Scientist: The target is a DUF3148 domain-containing protein from Cyanobacteriota: MSQSERIRVGDRVKILQPDYVAERMGVVVSPEELPGGQTTGRWIIQVDAEDILLSLTPQEFEVLS

The starting binder is a nanobody: AVQLQASGGGFVQPGGSLRLSCAASGFTFSLGFMGWFRQAPGKEREFVSSIRVRSGSTNYADSVKGRFTISRDNSKNTVYLQMNSLRAEDTATYYCAKGFDYAGRDPWHYWGQGTQVTVSS

Folding the sequences together gives this model.
């Protein structure tokens, strides 16, 4: 993966973790931020058609297209 | 740096009330869960209550149902724990935490500094 591969809010993703939703599709809804706005390097993914929110590292999902 | 700040602890007589606050200002406050845990000396940390921040859905440990109420104020990025009818067994350090349905090894990924609650006559 290159540094030019940028993750953006709205990106479609294939989920790799956790096992019970692996291979399901999702969408990036936000970078994970701390109070004060500093990002953690993790991303909040919503699983399609579910009320399931995952905090994932970039290695735990795959951006599509 | 510490991302969560719990406050509002203190000394109270049995039957009394306290309100704890946990400030968690930040962009991701509205996503996932906020929760309260407690730990008495010599005991394991135990779940007290949680709230799914977006929907407001709540959950409570059986030992506190009907006495404790979790709530949120999204404009202040703060969650509260209203503790009524306090008992000696509620004495503990109370911690707030931030979590998601999954965040690696532990869904409760971020923890605040604790606030002491002491219930004694």
């Amino acid at each position: 993966m290159s540094q030019s591969e940028r993750i953006r809010v709205g990106d479609r993703v294939k989920i790799l973790q956790p096992d019970y939703v692996a291979e399901r599709m999702g969408v990036v809804v936000s970078p994970e931020e701390l109070p004060g706005g500093q990002t953690t390097g993790r991303w909040i993914i919503q699983v399609d058609a579910e009320d399931i929110l995952l905090s994932l590292t970039p290695q735990e999902f795959e951006v599509l297209s | 740096a510490v991302q969560l700040q719990a406050s509002g602890g203190g000394f109270v007589q049995p039957g009394g009330s306290l309100r704890l606050s946990c400030a968690a200002s930040g962009f991701t406050f509205s996503l996932g869960f906020m929760g309260w845990f407690r730990q008495a000396p010599g005991k394991e940390r135990e779940f007290v209550s949680s709230i799914r921040v977006r929907s407001g859905s709540t959950n409570y440990a059986d030992s506190v149902k009907g006495r404790f109420t979790i709530s949120r104020d999204n404009s202040k990025n703060t969650v509260y724990l209203q503790m009524n009818s306090l008992r000696a067994e509620d004495t503990a350090t109370y911690y707030c935490a931030k979590g998601f349905d999954y965040a690696g090894r532990d869904p409760w990924h971020y923890w605040g500094q604790g606030t002491q609650v002491t219930v004694s006559s």

Where do they meet, numbering each chain sequentially rather than by an antibody scheme?

Colleague: Binder CDR3 pairs its backbone with the target strand at Leu53 and Ser55. CDR1 lies against target Glu32, Glu33 and Ile44, and CDR2 reaches target Asp51. All structures and binding changes here are computed predictions, not laboratory measurements.

Scientist: What does the binder replacement Y110G do?

Colleague: It is predicted to bind far more tightly and becomes the reference, the design that candidates are built on and compared with. In CDR3, Tyr110 hydrogen-bonds to target Glu32 and rests against it and Leu34, whereas glycine makes no lasting contact. Binder Phe27 leaves target Glu33, but binder Leu31, Arg54 and Phe100 gain contacts with target Gln46, Asp51 and Leu54, respectively. Removing the ring may let the loops settle better.

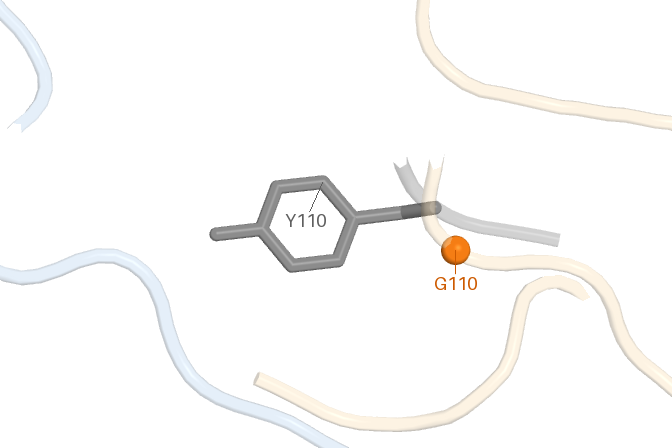
Y110G, with no target residue near enough to draw; close-ups show old side chains in gray, new ones in orange and target residues in blue. Throughout, dashed lines are the polar contacts of just the one model drawn; the text follows the consensus of the predictions, so the two can differ.

Scientist: How about R52N+D101Y?

Colleague: Predicted affinity is much lower. Arg52 in CDR2 forms a salt bridge with target Asp51, while Asp101 in CDR3 touches target Ile52 and hydrogen-bonds to the Leu53 backbone. The candidate cannot be placed reliably. Losing the charge pair or crowding the strand could each be responsible.

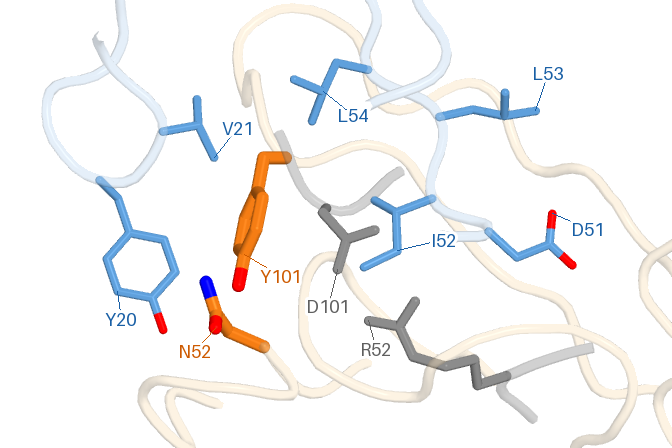
R52N+D101Y beside target Asp51, Ile52 and Leu53.

Scientist: And F100Y?

Colleague: The calculation strongly disfavors it. Phe100 in CDR3 lies on target Ile44, Leu53, Leu54 and Ser55, a largely hydrophobic patch. Tyrosine trades both leucines for target Glu32, and the binder shifts, losing contacts made by its Gln3, Leu31 and Arg54 while gaining others. The hydroxyl probably suits this patch poorly.

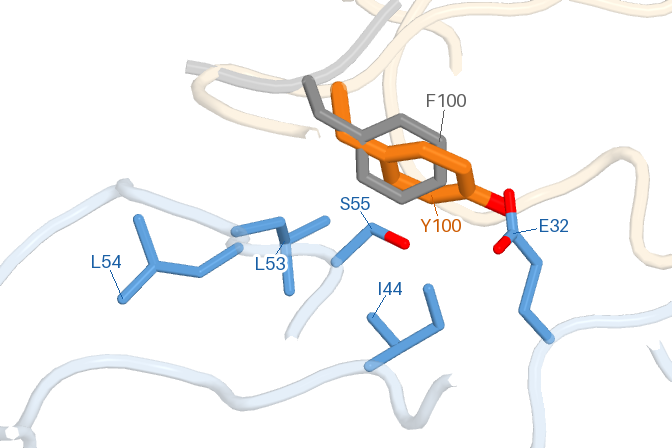
F100Y with target Glu32, Ile44, Leu53, Leu54 and Ser55.

Scientist: What happens with R54H+A103Y?

Colleague: It is predicted to bind far more weakly. In the reference, CDR2 Arg54 touches target Asp51, and the backbone of CDR3 Ala103 hydrogen-bonds to target Arg42. The new arrangement is uncertain, but histidine would give up most of the positive charge near the aspartate, and tyrosine may be too bulky.

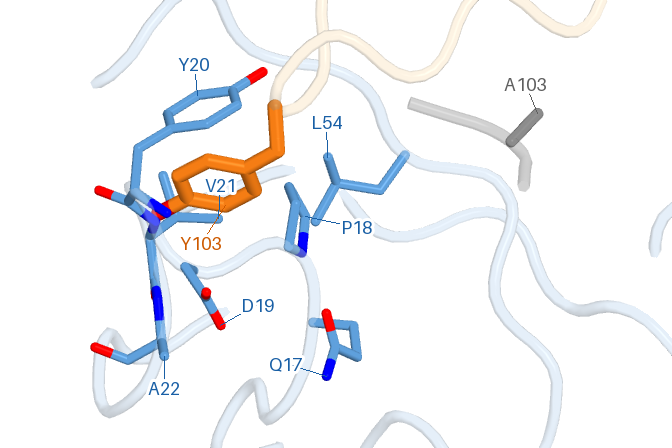
A103Y near target Gln17, Pro18, Tyr20 and Leu54.

Scientist: T28L+R105G?

Colleague: Predicted affinity is higher, so both replacements join Y110G in the reference. In CDR1, Thr28 touches target Ile44, and leucine keeps that contact while also reaching target Val29, a plausible hydrophobic gain. CDR3 position 105 has no persistent contact as either arginine or glycine. Since they change together, neither can take the credit alone.

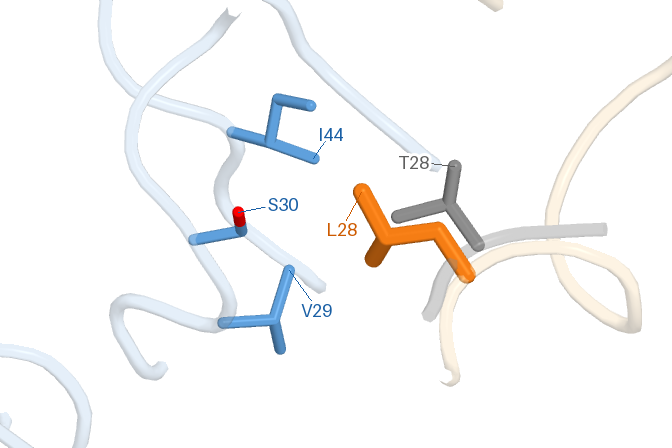
T28L with target Val29, Ser30 and Ile44.

Scientist: What about two tryptophans, F27W+Y102W?

Colleague: That pair is heavily disfavored by the calculation, with no dependable binding geometry. Phe27 in CDR1 rests on target Val29 and Ser30. Tyr102 in CDR3 fits against target Gln17, Pro18 and Leu56, pairs its backbone with Ser55 and hydrogen-bonds to Glu60. Larger rings may not fit, and tryptophan lacks tyrosine's hydroxyl.

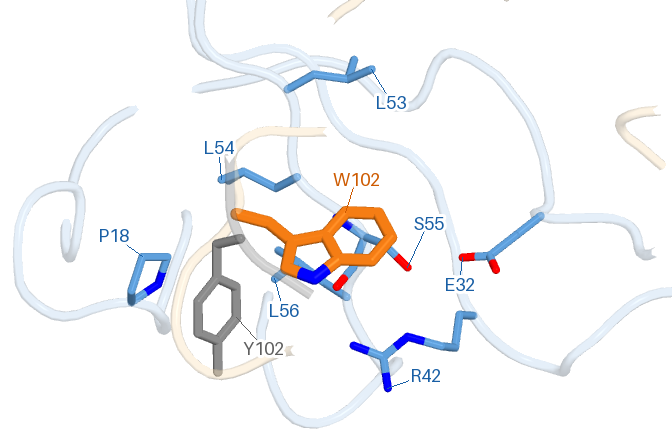
Y102W near target Pro18, Arg42, Ser55 and Leu56.

Scientist: How does F100Y fare on the current reference?

Colleague: It is predicted to bind more weakly. The ring keeps target Ile44, Leu53 and Ser55 but loses Leu54, and the backbone of binder Asp101 loses a hydrogen bond to target Tyr20. The penalty is smaller than before, but both backgrounds suggest a preference for a nonpolar ring.

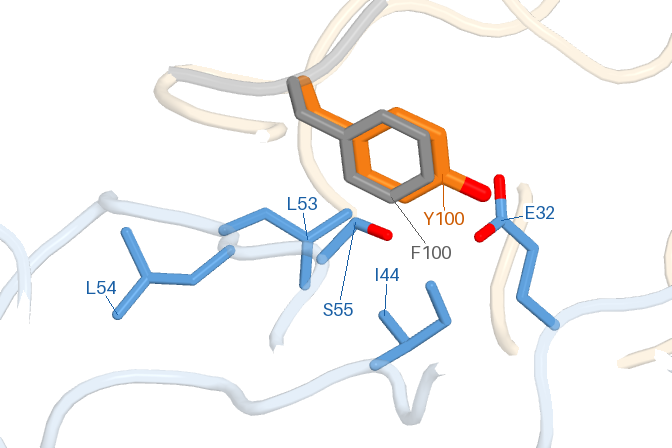
F100Y among target Ile44, Leu53, Leu54 and Ser55.

Scientist: And G32W+R52H?

Colleague: Predicted affinity is far lower. Gly32 in CDR1 only grazes target Asp51 and Leu53, so tryptophan may find no room. Histidine is unlikely to preserve binder Arg52's salt bridge to that aspartate. Both ideas are inferences, because the candidate's placement is unresolved.

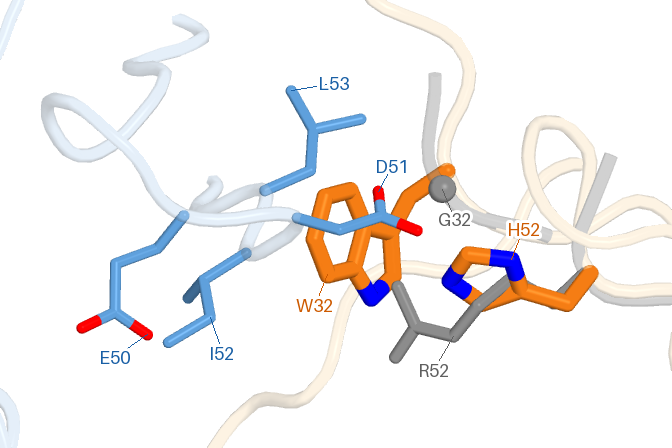
G32W+R52H beside target Glu50, Asp51, Ile52 and Leu53.

Scientist: What does G32R do alone?

Colleague: It is strongly disfavored by the calculation and yields no trustworthy complex. Binder Arg52 is retained here, so changing Gly32 is enough. Its faint contacts may reflect a tight space, or the loop may need glycine's backbone freedom.

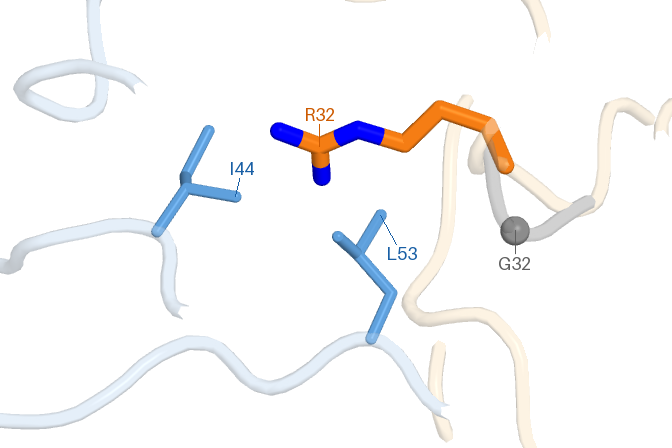
G32R with target Ile44 and Leu53.

Scientist: R54Y+Y102L?

Colleague: This candidate is predicted to bind much more weakly, and its contacts cannot be assigned. It removes a positive charge beside target Asp51, along with the ring against target Pro18 and the hydroxyl that can bond to Glu60. Either replacement could explain the drop.

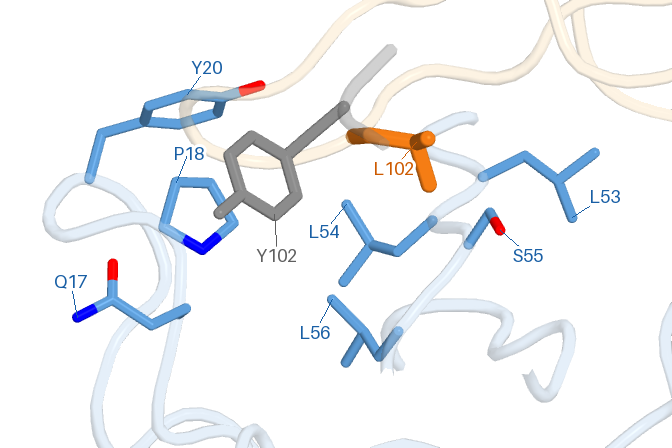
Y102L near target Gln17, Pro18 and Leu56.

Scientist: What comes of D101R+G110N?

Colleague: Much lower predicted affinity, with no clear docking position. Binder Asp101 sits against target Ile52 and bonds to Tyr20 and Leu53, so a long, oppositely charged residue might upset the strand pairing. Binder Gly110 has no stable contact to lose, but adding a side chain there could also cost something.

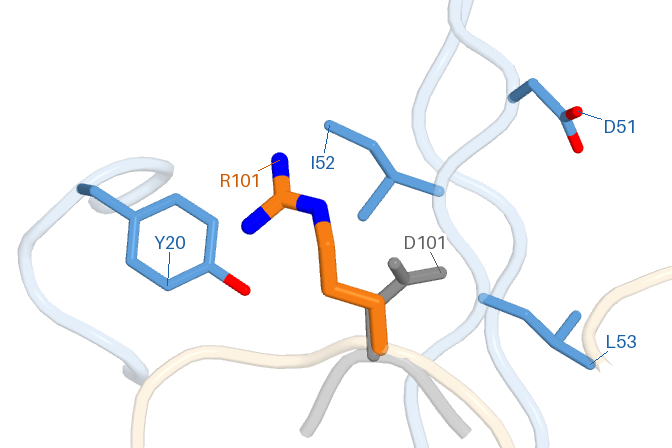
D101R beside target Tyr20, Asp51, Ile52 and Leu53.

Scientist: And A103G?

Colleague: The calculation disfavors it by a wide margin. The backbone hydrogen bond to target Arg42 disappears, as do binder Arg52's packing against target Asp51 and binder Asp101's bond to target Tyr20. Glycine has the same backbone bonding groups, so alanine's methyl may help hold the loop in shape.

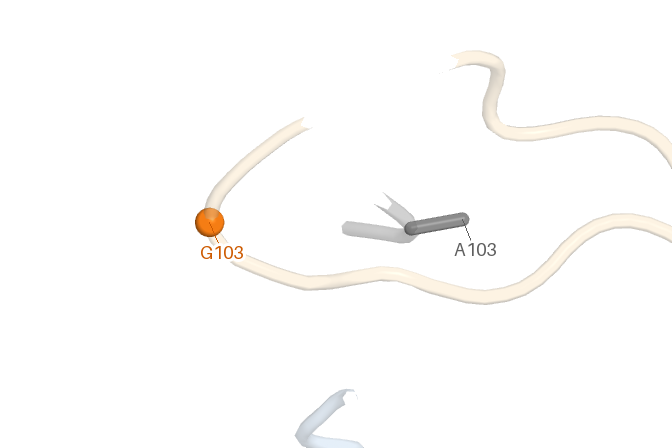
A103G, with no target residue close enough to show.

Scientist: How does L28V compare?

Colleague: Predicted affinity is about the same, and the reference keeps leucine. Valine retains target Val29 but no longer reaches Ile44, so a shorter hydrophobic side chain seems adequate. Binder Asp101 also loses its bond to target Tyr20, which suggests that this loss alone does not explain the earlier drops.

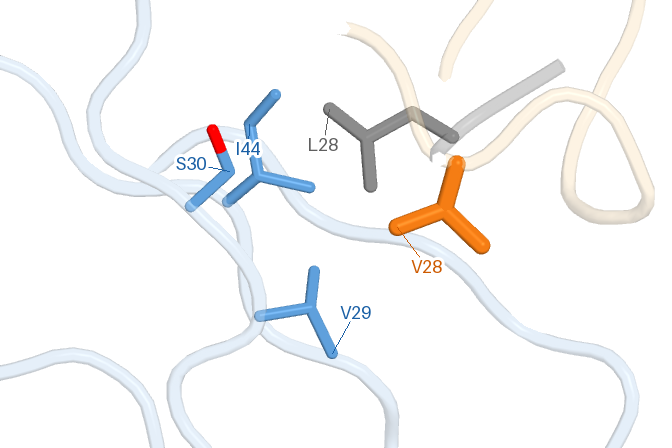
L28V with target Val29, Ser30 and Ile44.

Scientist: What about F33I+A103S?

Colleague: It is predicted to bind far more weakly. Serine loses alanine's backbone bond and merely brushes target Arg42 and Ser55. Binder Phe100 also loses target Leu54, and binder Tyr102 loses target Gln17. CDR1 position 33 makes no sustained contact with either side chain, though it might support the loops, so the cause remains open.

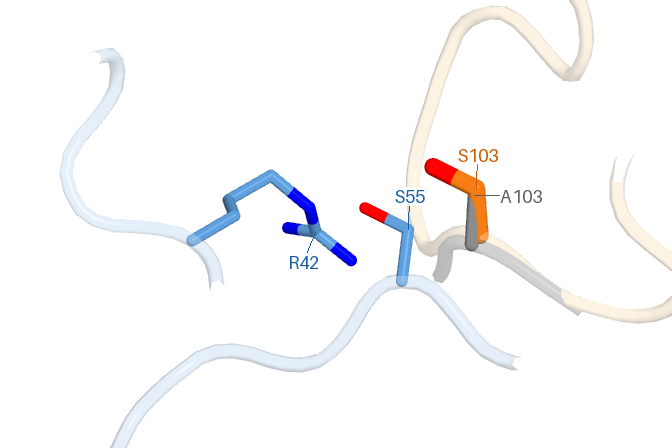
A103S beside target Arg42 and Ser55.

Scientist: R52K?

Colleague: Predicted binding is essentially unchanged, and arginine stays. Lysine still lies against target Asp51 and hydrogen-bonds to its backbone, although the salt bridge is absent. A long, positive side chain may be enough without that exact pairing.

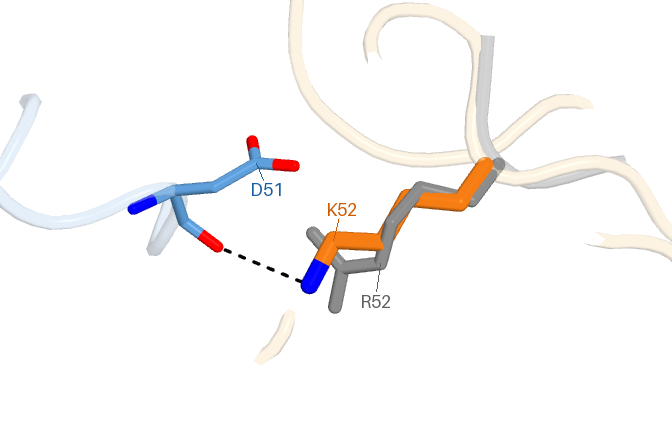
R52K with target Asp51.

Scientist: What is the result for Y102F+G110Y?

Colleague: Predicted affinity is sharply lower, and no convincing arrangement emerges. Phenylalanine cannot make a side-chain hydrogen bond to target Glu60. However, the candidate also restores binder Tyr110, whose removal is strongly favored in the starting design, so it does not isolate the value of the hydroxyl at 102.

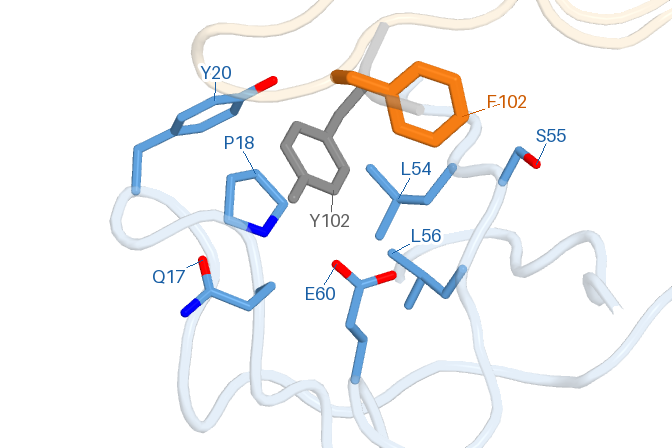
Y102F near target Gln17, Pro18, Leu56 and Glu60.

Scientist: And A103I?

Colleague: The calculation strongly disfavors it. The modelled complex is too uncertain to say whether the bond to target Arg42 survives. A branched side chain may crowd this spot, and with glycine also disfavored, the size tolerance looks narrow.

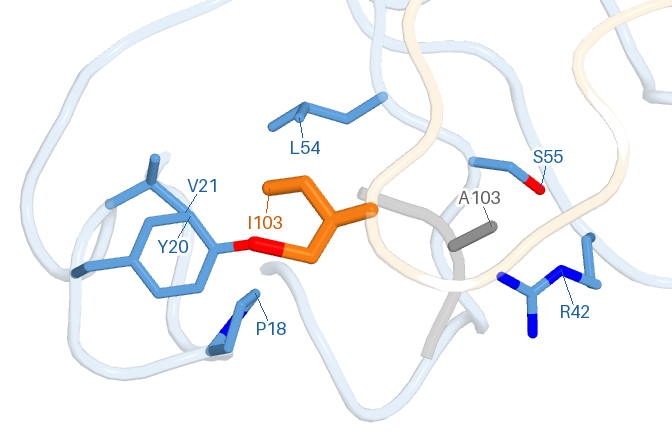
A103I among target Pro18, Tyr20, Val21 and Arg42.

Scientist: Which design ranks highest overall?

Colleague: The one carrying T28L+R105G+Y110G, predicted to bind far more tightly than the start, with a confidently modelled interface: AVQLQASGGGFVQPGGSLRLSCAASGFLFSLGFMGWFRQAPGKEREFVSSIRVRSGSTNYADSVKGRFTISRDNSKNTVYLQMNSLRAEDTATYYCAKGFDYAGGDPWHGWGQGTQVTVSS

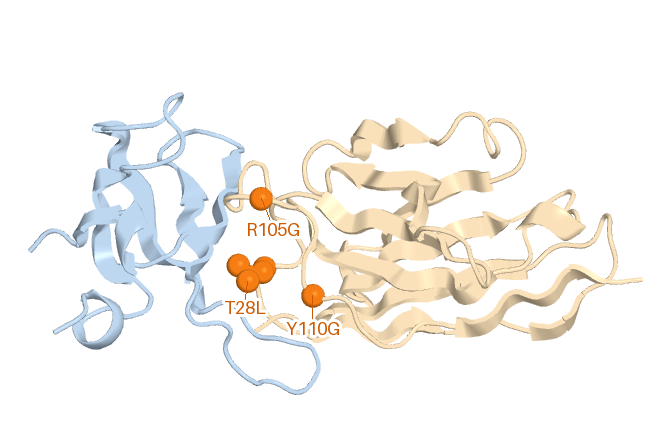
The whole final complex, with the target pale blue, the binder pale orange and the side chains that differ from the start as orange spheres.

Scientist: So what does this target want from a binder?

Colleague: The predictions favor a CDR3 paired with the target strand at Leu53 and Ser55. On the binder, that means nonpolar Phe100 on the hydrophobic patch, Asp101 along the strand, Tyr102 reaching target Pro18 and Glu60, and small Ala103 beside target Arg42. The evidence for positions 101 and 102 comes only from paired replacements.

They also favor arginine or lysine at binder position 52, facing target Asp51, and glycine at binder positions 32 and 110. Leucine and valine serve about equally at binder position 28, against target Val29. Within the binder, they argue against a hydroxyl on the ring at 100, large side chains at 32, tyrosine at 110, and either shrinking or enlarging Ala103.